# A nanobody against a Bacteroidota CoA-binding domain

A tyrosine stands out in this binding site, set in a helix beside an arginine. Together they offer a binder an aromatic ring and a positive charge in close succession. The target is a CoA-binding domain-containing protein from Bacteroidota, possibly just one domain of it, and the binder is a nanobody.

Target sequence: MMKKTLVLGASDNPARYSYLAIKKLVAHQHPVVAVGRKNTKVGDINIYKDHVAEGGIDTVTLYLNPKNQVEYYDYILNLKPKRIIFNPGTENDHLIAKAKENNIETIIGCTLVMLSTGQY

Starting nanobody: EVQLVESGGGVVQPGGSLRLSCAASGFTFSDYLMSWVRQAPGKGPEWVSSIFMNGGDTYYADSVKGRFTISRDNSKNTLYLQMNSLRPEDTALYYCARETFAEDEEPEKSSQGTLVTVSS

In silico complex, binder last:
Amino acid sequence: MMKKTLVLGASDNPARYSYLAIKKLVAHQHPVVAVGRKNTKVGDINIYKDHVAEGGIDTVTLYLNPKNQVEYYDYILNLKPKRIIFNPGTENDHLIAKAKENNIETIIGCTLVMLSTGQY
Amino acid sequence: EVQLVESGGGVVQPGGSLRLSCAASGFTFSDYLMSWVRQAPGKGPEWVSSIFMNGGDTYYADSVKGRFTISRDNSKNTLYLQMNSLRPEDTALYYCARETFAEDEEPEKSSQGTLVTVSS
Repeated sequence: MMKKTLVLGASDNPARYSYLAIKKLVAHQHPVVAVGRKNTKVGDINIYKDHVAEGGIDTVTLYLNPKNQVEYYDYILNLKPKRIIFNPGTENDHLIAKAKENNIETIIGCTLVMLSTGQY
Repeated sequence: EVQLVESGGGVVQPGGSLRLSCAASGFTFSDYLMSWVRQAPGKGPEWVSSIFMNGGDTYYADSVKGRFTISRDNSKNTLYLQMNSLRPEDTALYYCARETFAEDEEPEKSSQGTLVTVSS
């Protein structure tokens, strides 16, 4: 089943896990929207600096520390995703609480591992 | 306290092999993605390889694909890098790193590393 995914904190540096996440999501045929610090690309996926408005986001996967998540709270909640994945080092109790208030599932886990084990 | 201690470096001729080890303590090793990063003299850090918690999913920089094999033994809290067909350009200080997925944070790596010198 395809799960349209926002990669938040995306990078075009192949040594970064957000880059690998984009590549693996595409390889598993999930639609990808990527937002990061600059306008760039990973393969055919644009990374946008702006908070692009996209309908149908199933999953938000976070590659930002909690401090840098603050500017995205309203953006994430307004997307009304079904779930938010907090990759290691991105765990944020405040955003978890806000997500639960909005009936958004929160997962503390690794997107890349979930993809490779069929748990995505 | 997170501790990562590398060993197995040395001087080897081109075409030779070395096996690096990284002993981990101070955290639940099996919960974390682990990486090897290298730094050649006068250059910035270069990601070499990463391995997922389950040991099955591995990723490599293009420069080492087919020559290097990353592995881990979660029962021994140890990360490995098997380096074959070594080239002079592989000369570097090699570090293991406990990955954080936050794009805006650097992975935790040891302060020492292990030196690999490939020369005729």

Numbering runs sequentially along each chain and follows no antibody scheme. All structures, and the effect of every substitution, are inferred from computer predictions rather than measured.

At the start, binder residues L33, E99 and F101 gather around that tyrosine, target Y17, while binder E103 forms a salt bridge with the arginine, R16. Each trial modifies the current lead, meaning the best design so far, and is compared with it.

## The binder's aromatic contacts

Trial 1 combines S to Y at position 50 with F to L at position 101. Binder S50 has no consistent partner, whereas F101 rests against target Y17, N87, P88 and C110. The variant ranks worse than the start and is dropped. It cannot be placed reliably on the target, so there are no new contacts to interpret and neither substitution can be singled out.

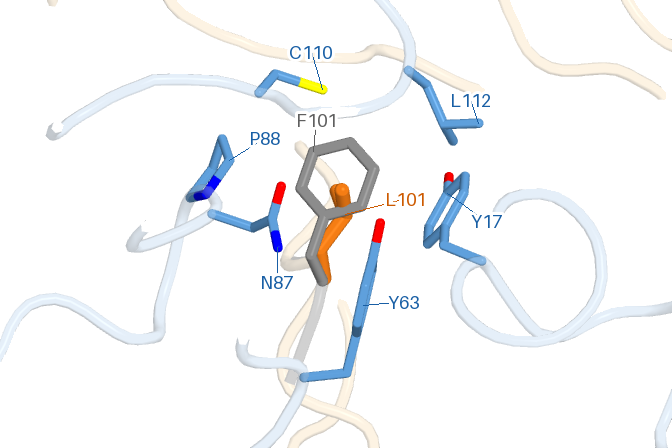
F to L at position 101 is shown near target Y17, P88 and C110, with the old side chain gray, the new one orange and target residues blue. Throughout, dashed lines are the polar contacts of just the one model drawn; the description keeps to bonds found in a majority of the models.

Trial 2 makes F to L at position 52 and F to K at position 101, replacing the rings that touch target L112 and the patch around P88, respectively. Predicted affinity decreases, and the start remains the current lead. Again the binding pose is uncertain. A charge among largely nonpolar neighbors may be costly, but so may the loss of F52.

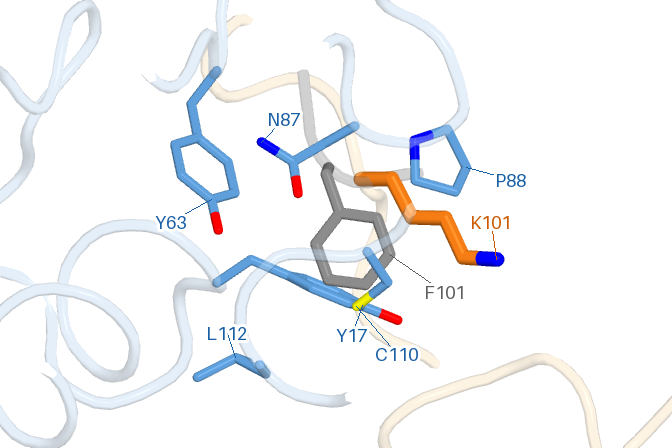
F to K at position 101 appears with target Y17, P88, C110 and L112.

## Around target K23 and R16

Trial 3 is Y to E at position 59, where the tyrosine makes no lasting contact with the target. Computed binding goes up, and E59 joins the current lead. The glutamate lies against target P14 and forms a salt bridge with K23, while binder T100 gains a hydrogen bond to target R16. The likely benefit is that an idle position now complements a positive charge.

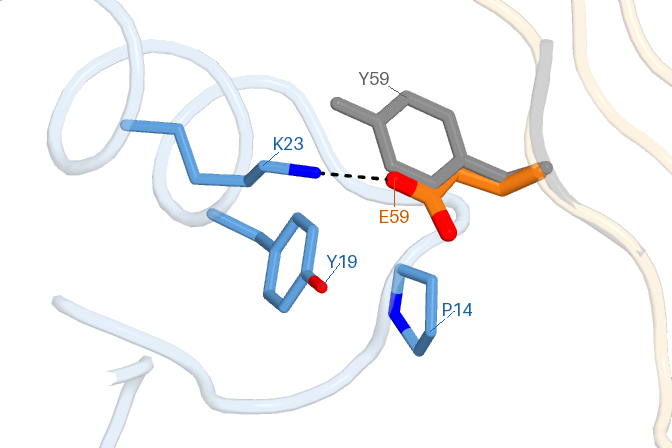
Y to E at position 59 is shown near target P14, Y19 and K23, with the old binder laid onto the new pose.

Trial 4, T to A at position 100, replaces the threonine that now hydrogen bonds to target R16. The design ranks far better, so A100 is carried forward. Alanine only grazes target R16 and Y17, and binder A102 loses its packing against target N65. The contacts do not explain the gain. Perhaps a smaller, unbranched side chain lets this long binding loop, CDR3, settle with less strain.

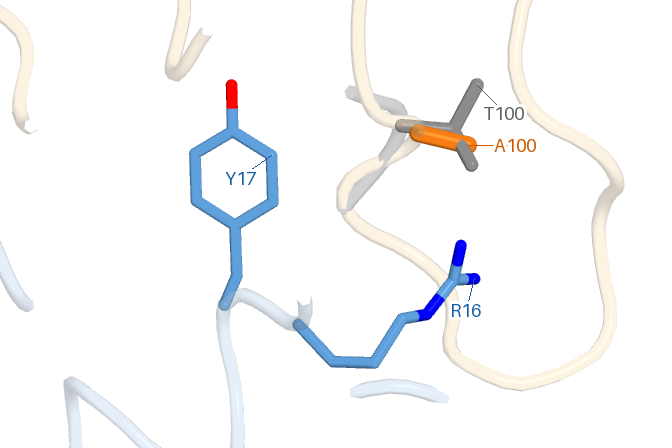
T to A at position 100 is drawn beside target R16 and Y17.

## The flanks of target Y17 and the N65 loop

Trial 5 makes L to I at position 33. The leucine touches target Y17 and L20 and has a backbone hydrogen bond to Y17. This substitution is predicted to be harmful, and L33 stays. Isoleucine preserves both Y17 interactions but misses L20. Binder M53 also parts from target Y17, and binder A102 from target L64. Branching nearer the backbone may alter the fit in this design.

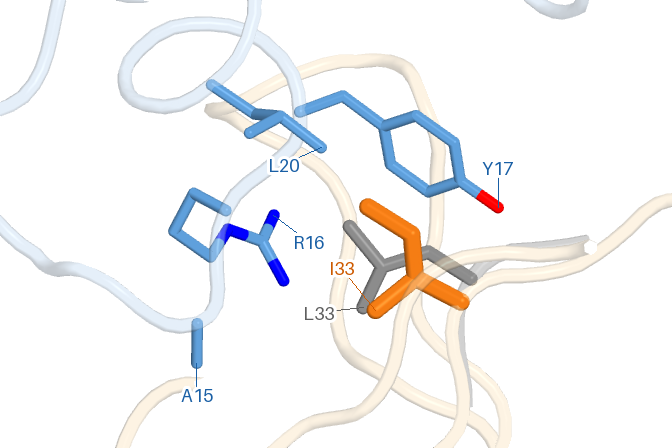
L to I at position 33 is shown with target A15, R16, Y17 and L20.

Trial 6 pairs M to G at position 53 with E to D at position 105. Binder M53 leans on target Y17, while E105 packs against target N65, hydrogen bonds to it and makes a backbone hydrogen bond to R16. Predicted affinity increases, and both substitutions enter the current lead.

G53 has no stable contact, and D105 keeps the hydrogen bonds without the packing. Elsewhere, binder L33 now reaches target R16, F52 reaches Y17 and D57 reaches L20. Removing the methionine may let its neighbors close in, although the credit cannot be assigned to either substitution.

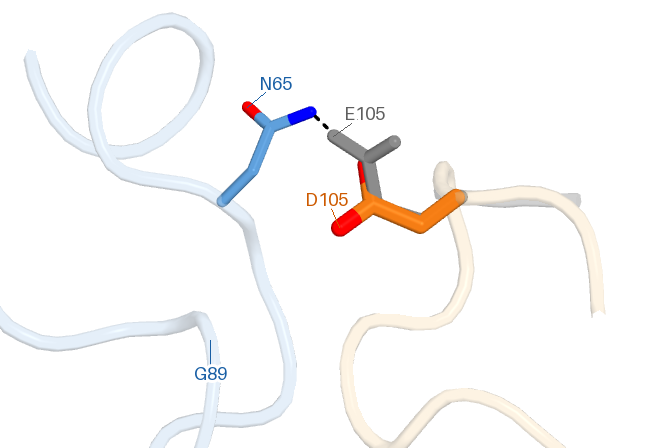
E to D at position 105 appears beside target N65 and G89.

Trial 7 is Y to L at position 32, where the binder's tyrosine just brushes target Y17. The ranking hardly moves, and the current lead keeps Y32. Leucine is just as peripheral, and a new contact between binder D31 and target V113 brings no evident benefit. This side chain probably contributes little to the interface.

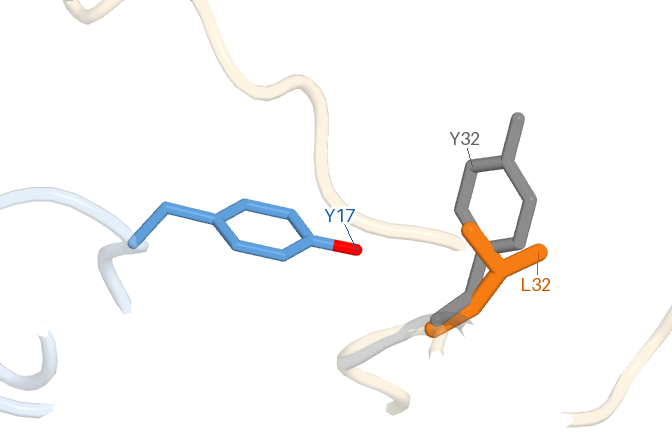
Y to L at position 32 is drawn with target Y17.

Trial 8 combines L to I at position 33 with D to E at position 105. In the current lead, L33 lies against target R16 and Y17, and D105 hydrogen bonds to target R16 and N65. Computed binding is about the same, so neither is adopted.

I33 holds Y17 but loses R16, and E105 regains packing on N65. Packing also lapses between binder D57 and target K24, and between binder A102 and target N65. The earlier isoleucine penalty may depend on the surrounding sequence, or the two substitutions may offset each other.

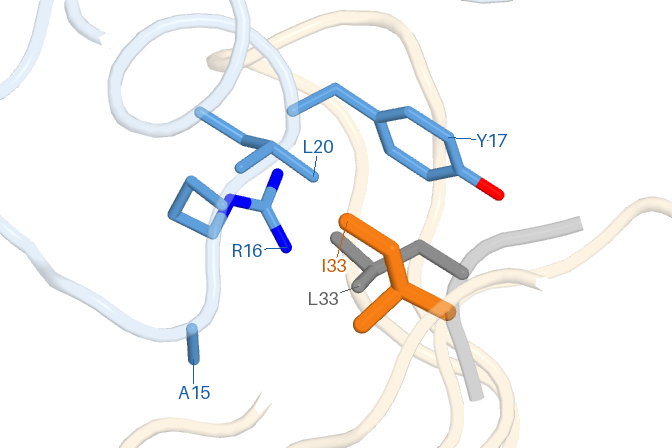
L to I at position 33 is seen among target A15, R16, Y17 and L20.

Trial 9 makes Y to F at position 32 and L to F at position 33. Binder Y32 skims target Y17, while L33 sits against R16 and Y17. The pair ranks far worse and is discarded. F32 remains marginal, but F33 spreads across target A15, R16, Y17 and L20. Since position 32 tolerates leucine, crowding at position 33 is the likelier cause, though it is not tested alone. Touching more of the target need not mean fitting it better.

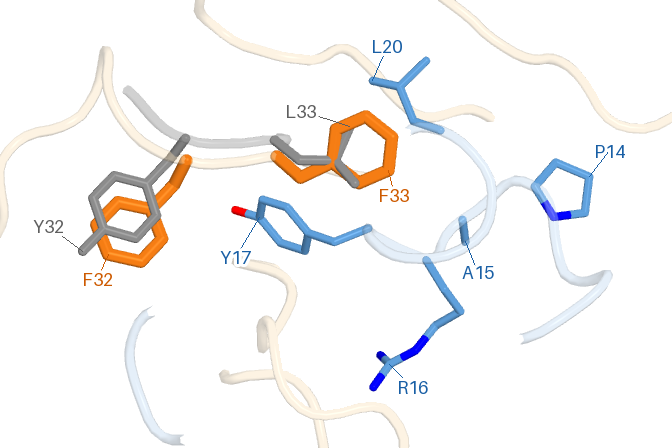
L to F at position 33 and Y to F at position 32 appear with target A15, R16, Y17 and L20.

## CDR3 and its neighbors

Trial 10, E to L at position 99, replaces a residue that forms a salt bridge with target R16 and touches Y17. Computed binding goes down, and E99 is retained. Leucine still meets Y17 and adds a backbone hydrogen bond to it. Binder A100 gains a backbone hydrogen bond to target R16, F101 a contact with Y63, and D104 a salt bridge with R37. These apparently fail to make up for removing a negative charge beside R16.

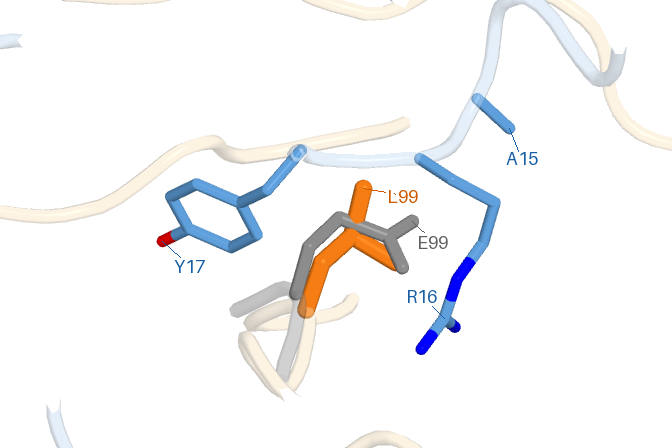
E to L at position 99 is shown near target A15, R16 and Y17.

Trial 11 is F to P at position 101, whose ring contacts target Y17, N87, P88 and C110. The substitution is predicted to be harmless but offers no gain, so F101 stays. Proline meets target Y17, Y63 and P88. Binder L33 picks up target L20 as F52 and D57 let it go, D57 loses its packing on K24, and A100 gains a backbone hydrogen bond to R16. An aromatic ring seems dispensable here, perhaps because proline supplies a compact nonpolar surface and stiffens the loop.

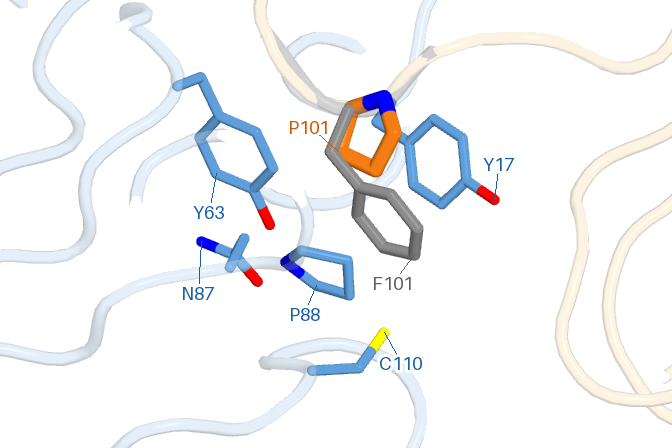
F to P at position 101 is drawn with target Y17, Y63, N87, P88 and C110.

Trial 12 makes D to G at position 104. The aspartate packs against target L64, N65 and N68 and hydrogen bonds to both asparagines. Predicted affinity is essentially unchanged, and the current lead stands. Glycine has only a glancing contact with target R16. Binder F101 gains target Y63, but hydrogen bonds disappear from binder E103 to S11 and R16, and from D105 to R16. The contacts do not explain this tolerance, though exposed hydrogen bonds often add little because water competes for them.

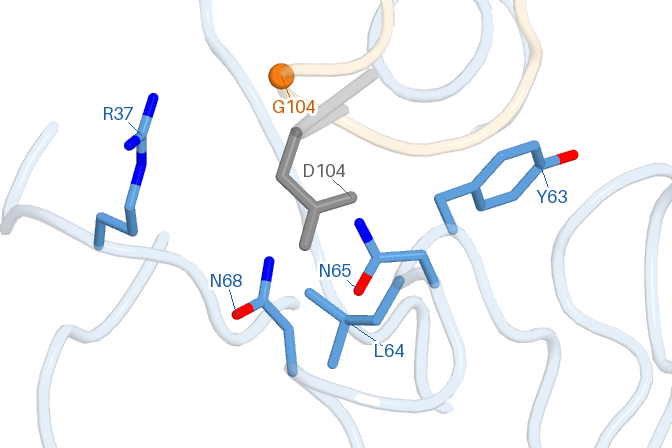
D to G at position 104 appears near target L64, N65 and N68.

Trial 13, F to W at position 101, enlarges the ring that lies on target Y17, N87, P88 and C110. It ranks worse and is set aside. Tryptophan keeps all of these except N87, and binder E99 adds a contact with target A15. Given that phenylalanine and proline both fit, the larger ring is plausibly too bulky.

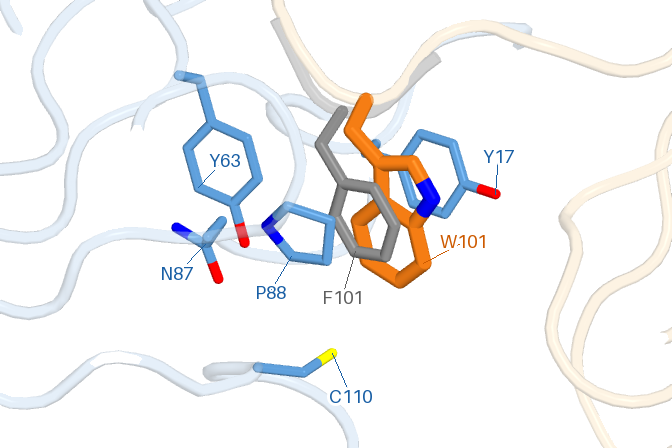
F to W at position 101 is shown among target Y17, N87, P88 and C110.

Trial 14 joins F to I at position 52 with F to K at position 101. Binder F52 spans target Y17, L20 and L112, and F101 covers Y17 and the patch around P88. Predicted affinity decreases sharply, so both phenylalanines remain.

I52 reaches only L112, and K101 only Y17 and P88. Nearby contacts shift too, with binder E99 leaving target Y17 and E59 trading P14 for L20. Thinner nonpolar packing and a lysine without a charge partner could both contribute.

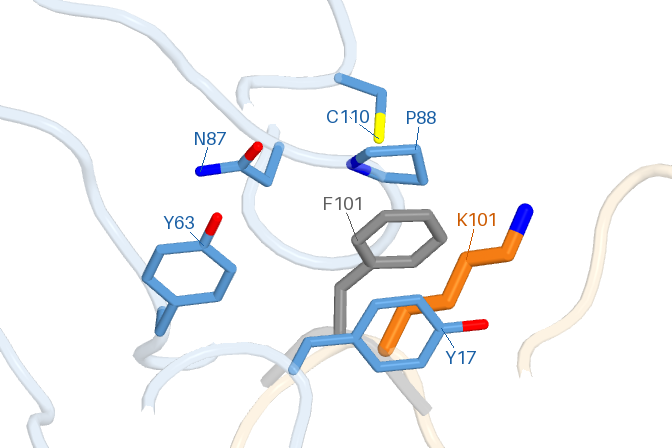
F to K at position 101 is seen with target Y17, N87, P88 and C110.

Trial 15 combines Y to F at position 32 with D to F at position 104. Binder Y32 sits at the fringe of target Y17, and D104 engages L64, N65 and N68. The variant ranks about level with the current lead, which is kept. F32 still scarcely reaches Y17, while F104 lies against target R37 instead of the aspartate's partners. This supports the view that both positions are permissive.

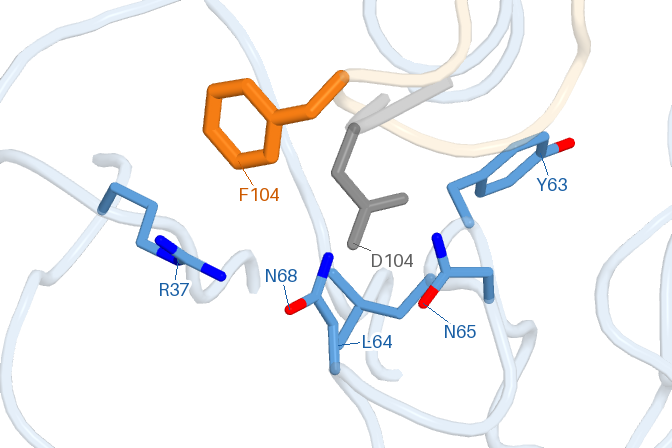
D to F at position 104 is drawn near target R37, L64, N65 and N68.

Trial 16 makes F to A at position 52 and E to R at position 99. Binder F52 touches target Y17, L20 and L112, and E99 pairs with R16 while resting on Y17. Computed binding goes down steeply, and neither substitution is kept.

A52 has no persistent contact. R99 touches Y17 and hydrogen bonds to the backbone of target A15, but brings its positive charge close to R16. Lost packing and repulsion probably outweigh such additions as a hydrogen bond from binder N54 to target S116, though their shares are unknown.

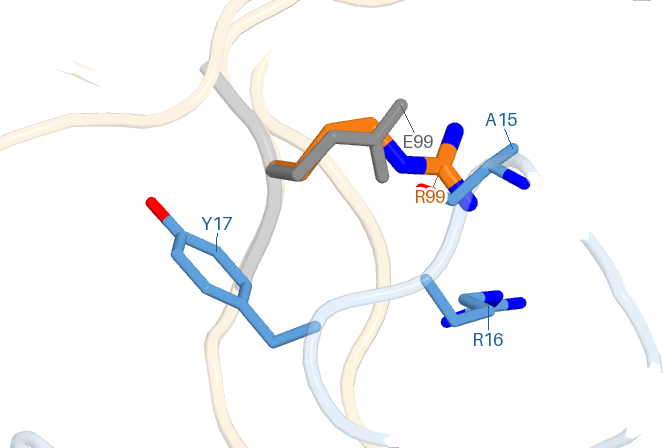
E to R at position 99 appears beside target A15, R16 and Y17.

Trial 17 is A to N at position 100, where alanine makes only faint contact with target R16 and Y17. The substitution is predicted to be very harmful, and A100 stays. Asparagine's contact is equally faint, while binder E99 gains target A15 and D57 loses its packing on K24. These small shifts hardly explain the drop. With threonine also far behind alanine, limited room or loop geometry is a reasonable inference.

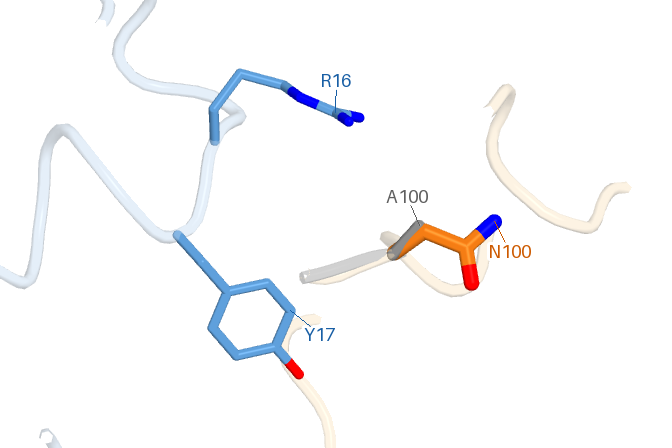
A to N at position 100 is shown with target R16 and Y17.

## The whole interface

The best design overall comes from trial 6. It carries Y to E at position 59, T to A at position 100, M to G at position 53 and E to D at position 105. It ranks far better than the start, and its interface is predicted with confidence.

Final nanobody: EVQLVESGGGVVQPGGSLRLSCAASGFTFSDYLMSWVRQAPGKGPEWVSSIFGNGGDTEYADSVKGRFTISRDNSKNTLYLQMNSLRPEDTALYYCAREAFAEDDEPEKSSQGTLVTVSS

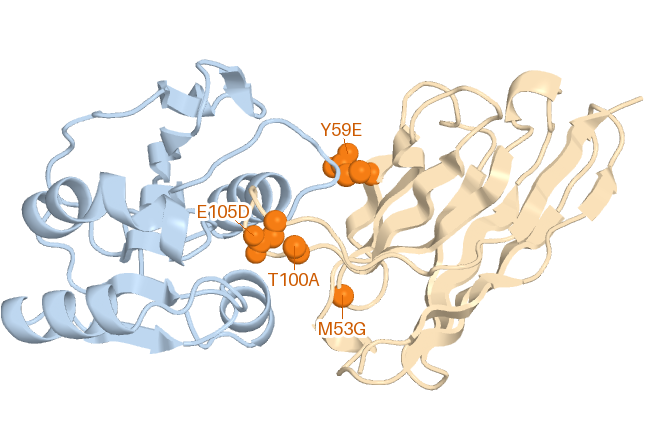
The final complex shows the target in pale blue and the binder in pale orange, with side chains that differ from the start as orange spheres.

The predictions favor a binder that surrounds target Y17 with well-sized nonpolar side chains: L at position 33, F at 101 (or P, which does about as well) and probably F at 52, which is only varied alongside other positions. They also favor acidic partners for the target's positive charges, with E59 facing K23 and E99 facing R16. Binder D57 and E103 form further modelled salt bridges, to K24 and R16, but their importance is untested. At position 100, the small alanine is strongly preferred despite making little contact.

Binder positions 32 and 104 appear to leave room for variation. The predictions argue against larger polar residues at 100, tryptophan at 101 and loss of the acid at 99. Less directly, the paired substitutions warn against an aromatic ring at 33, a smaller side chain at 52 and a positive charge at 99 or 101.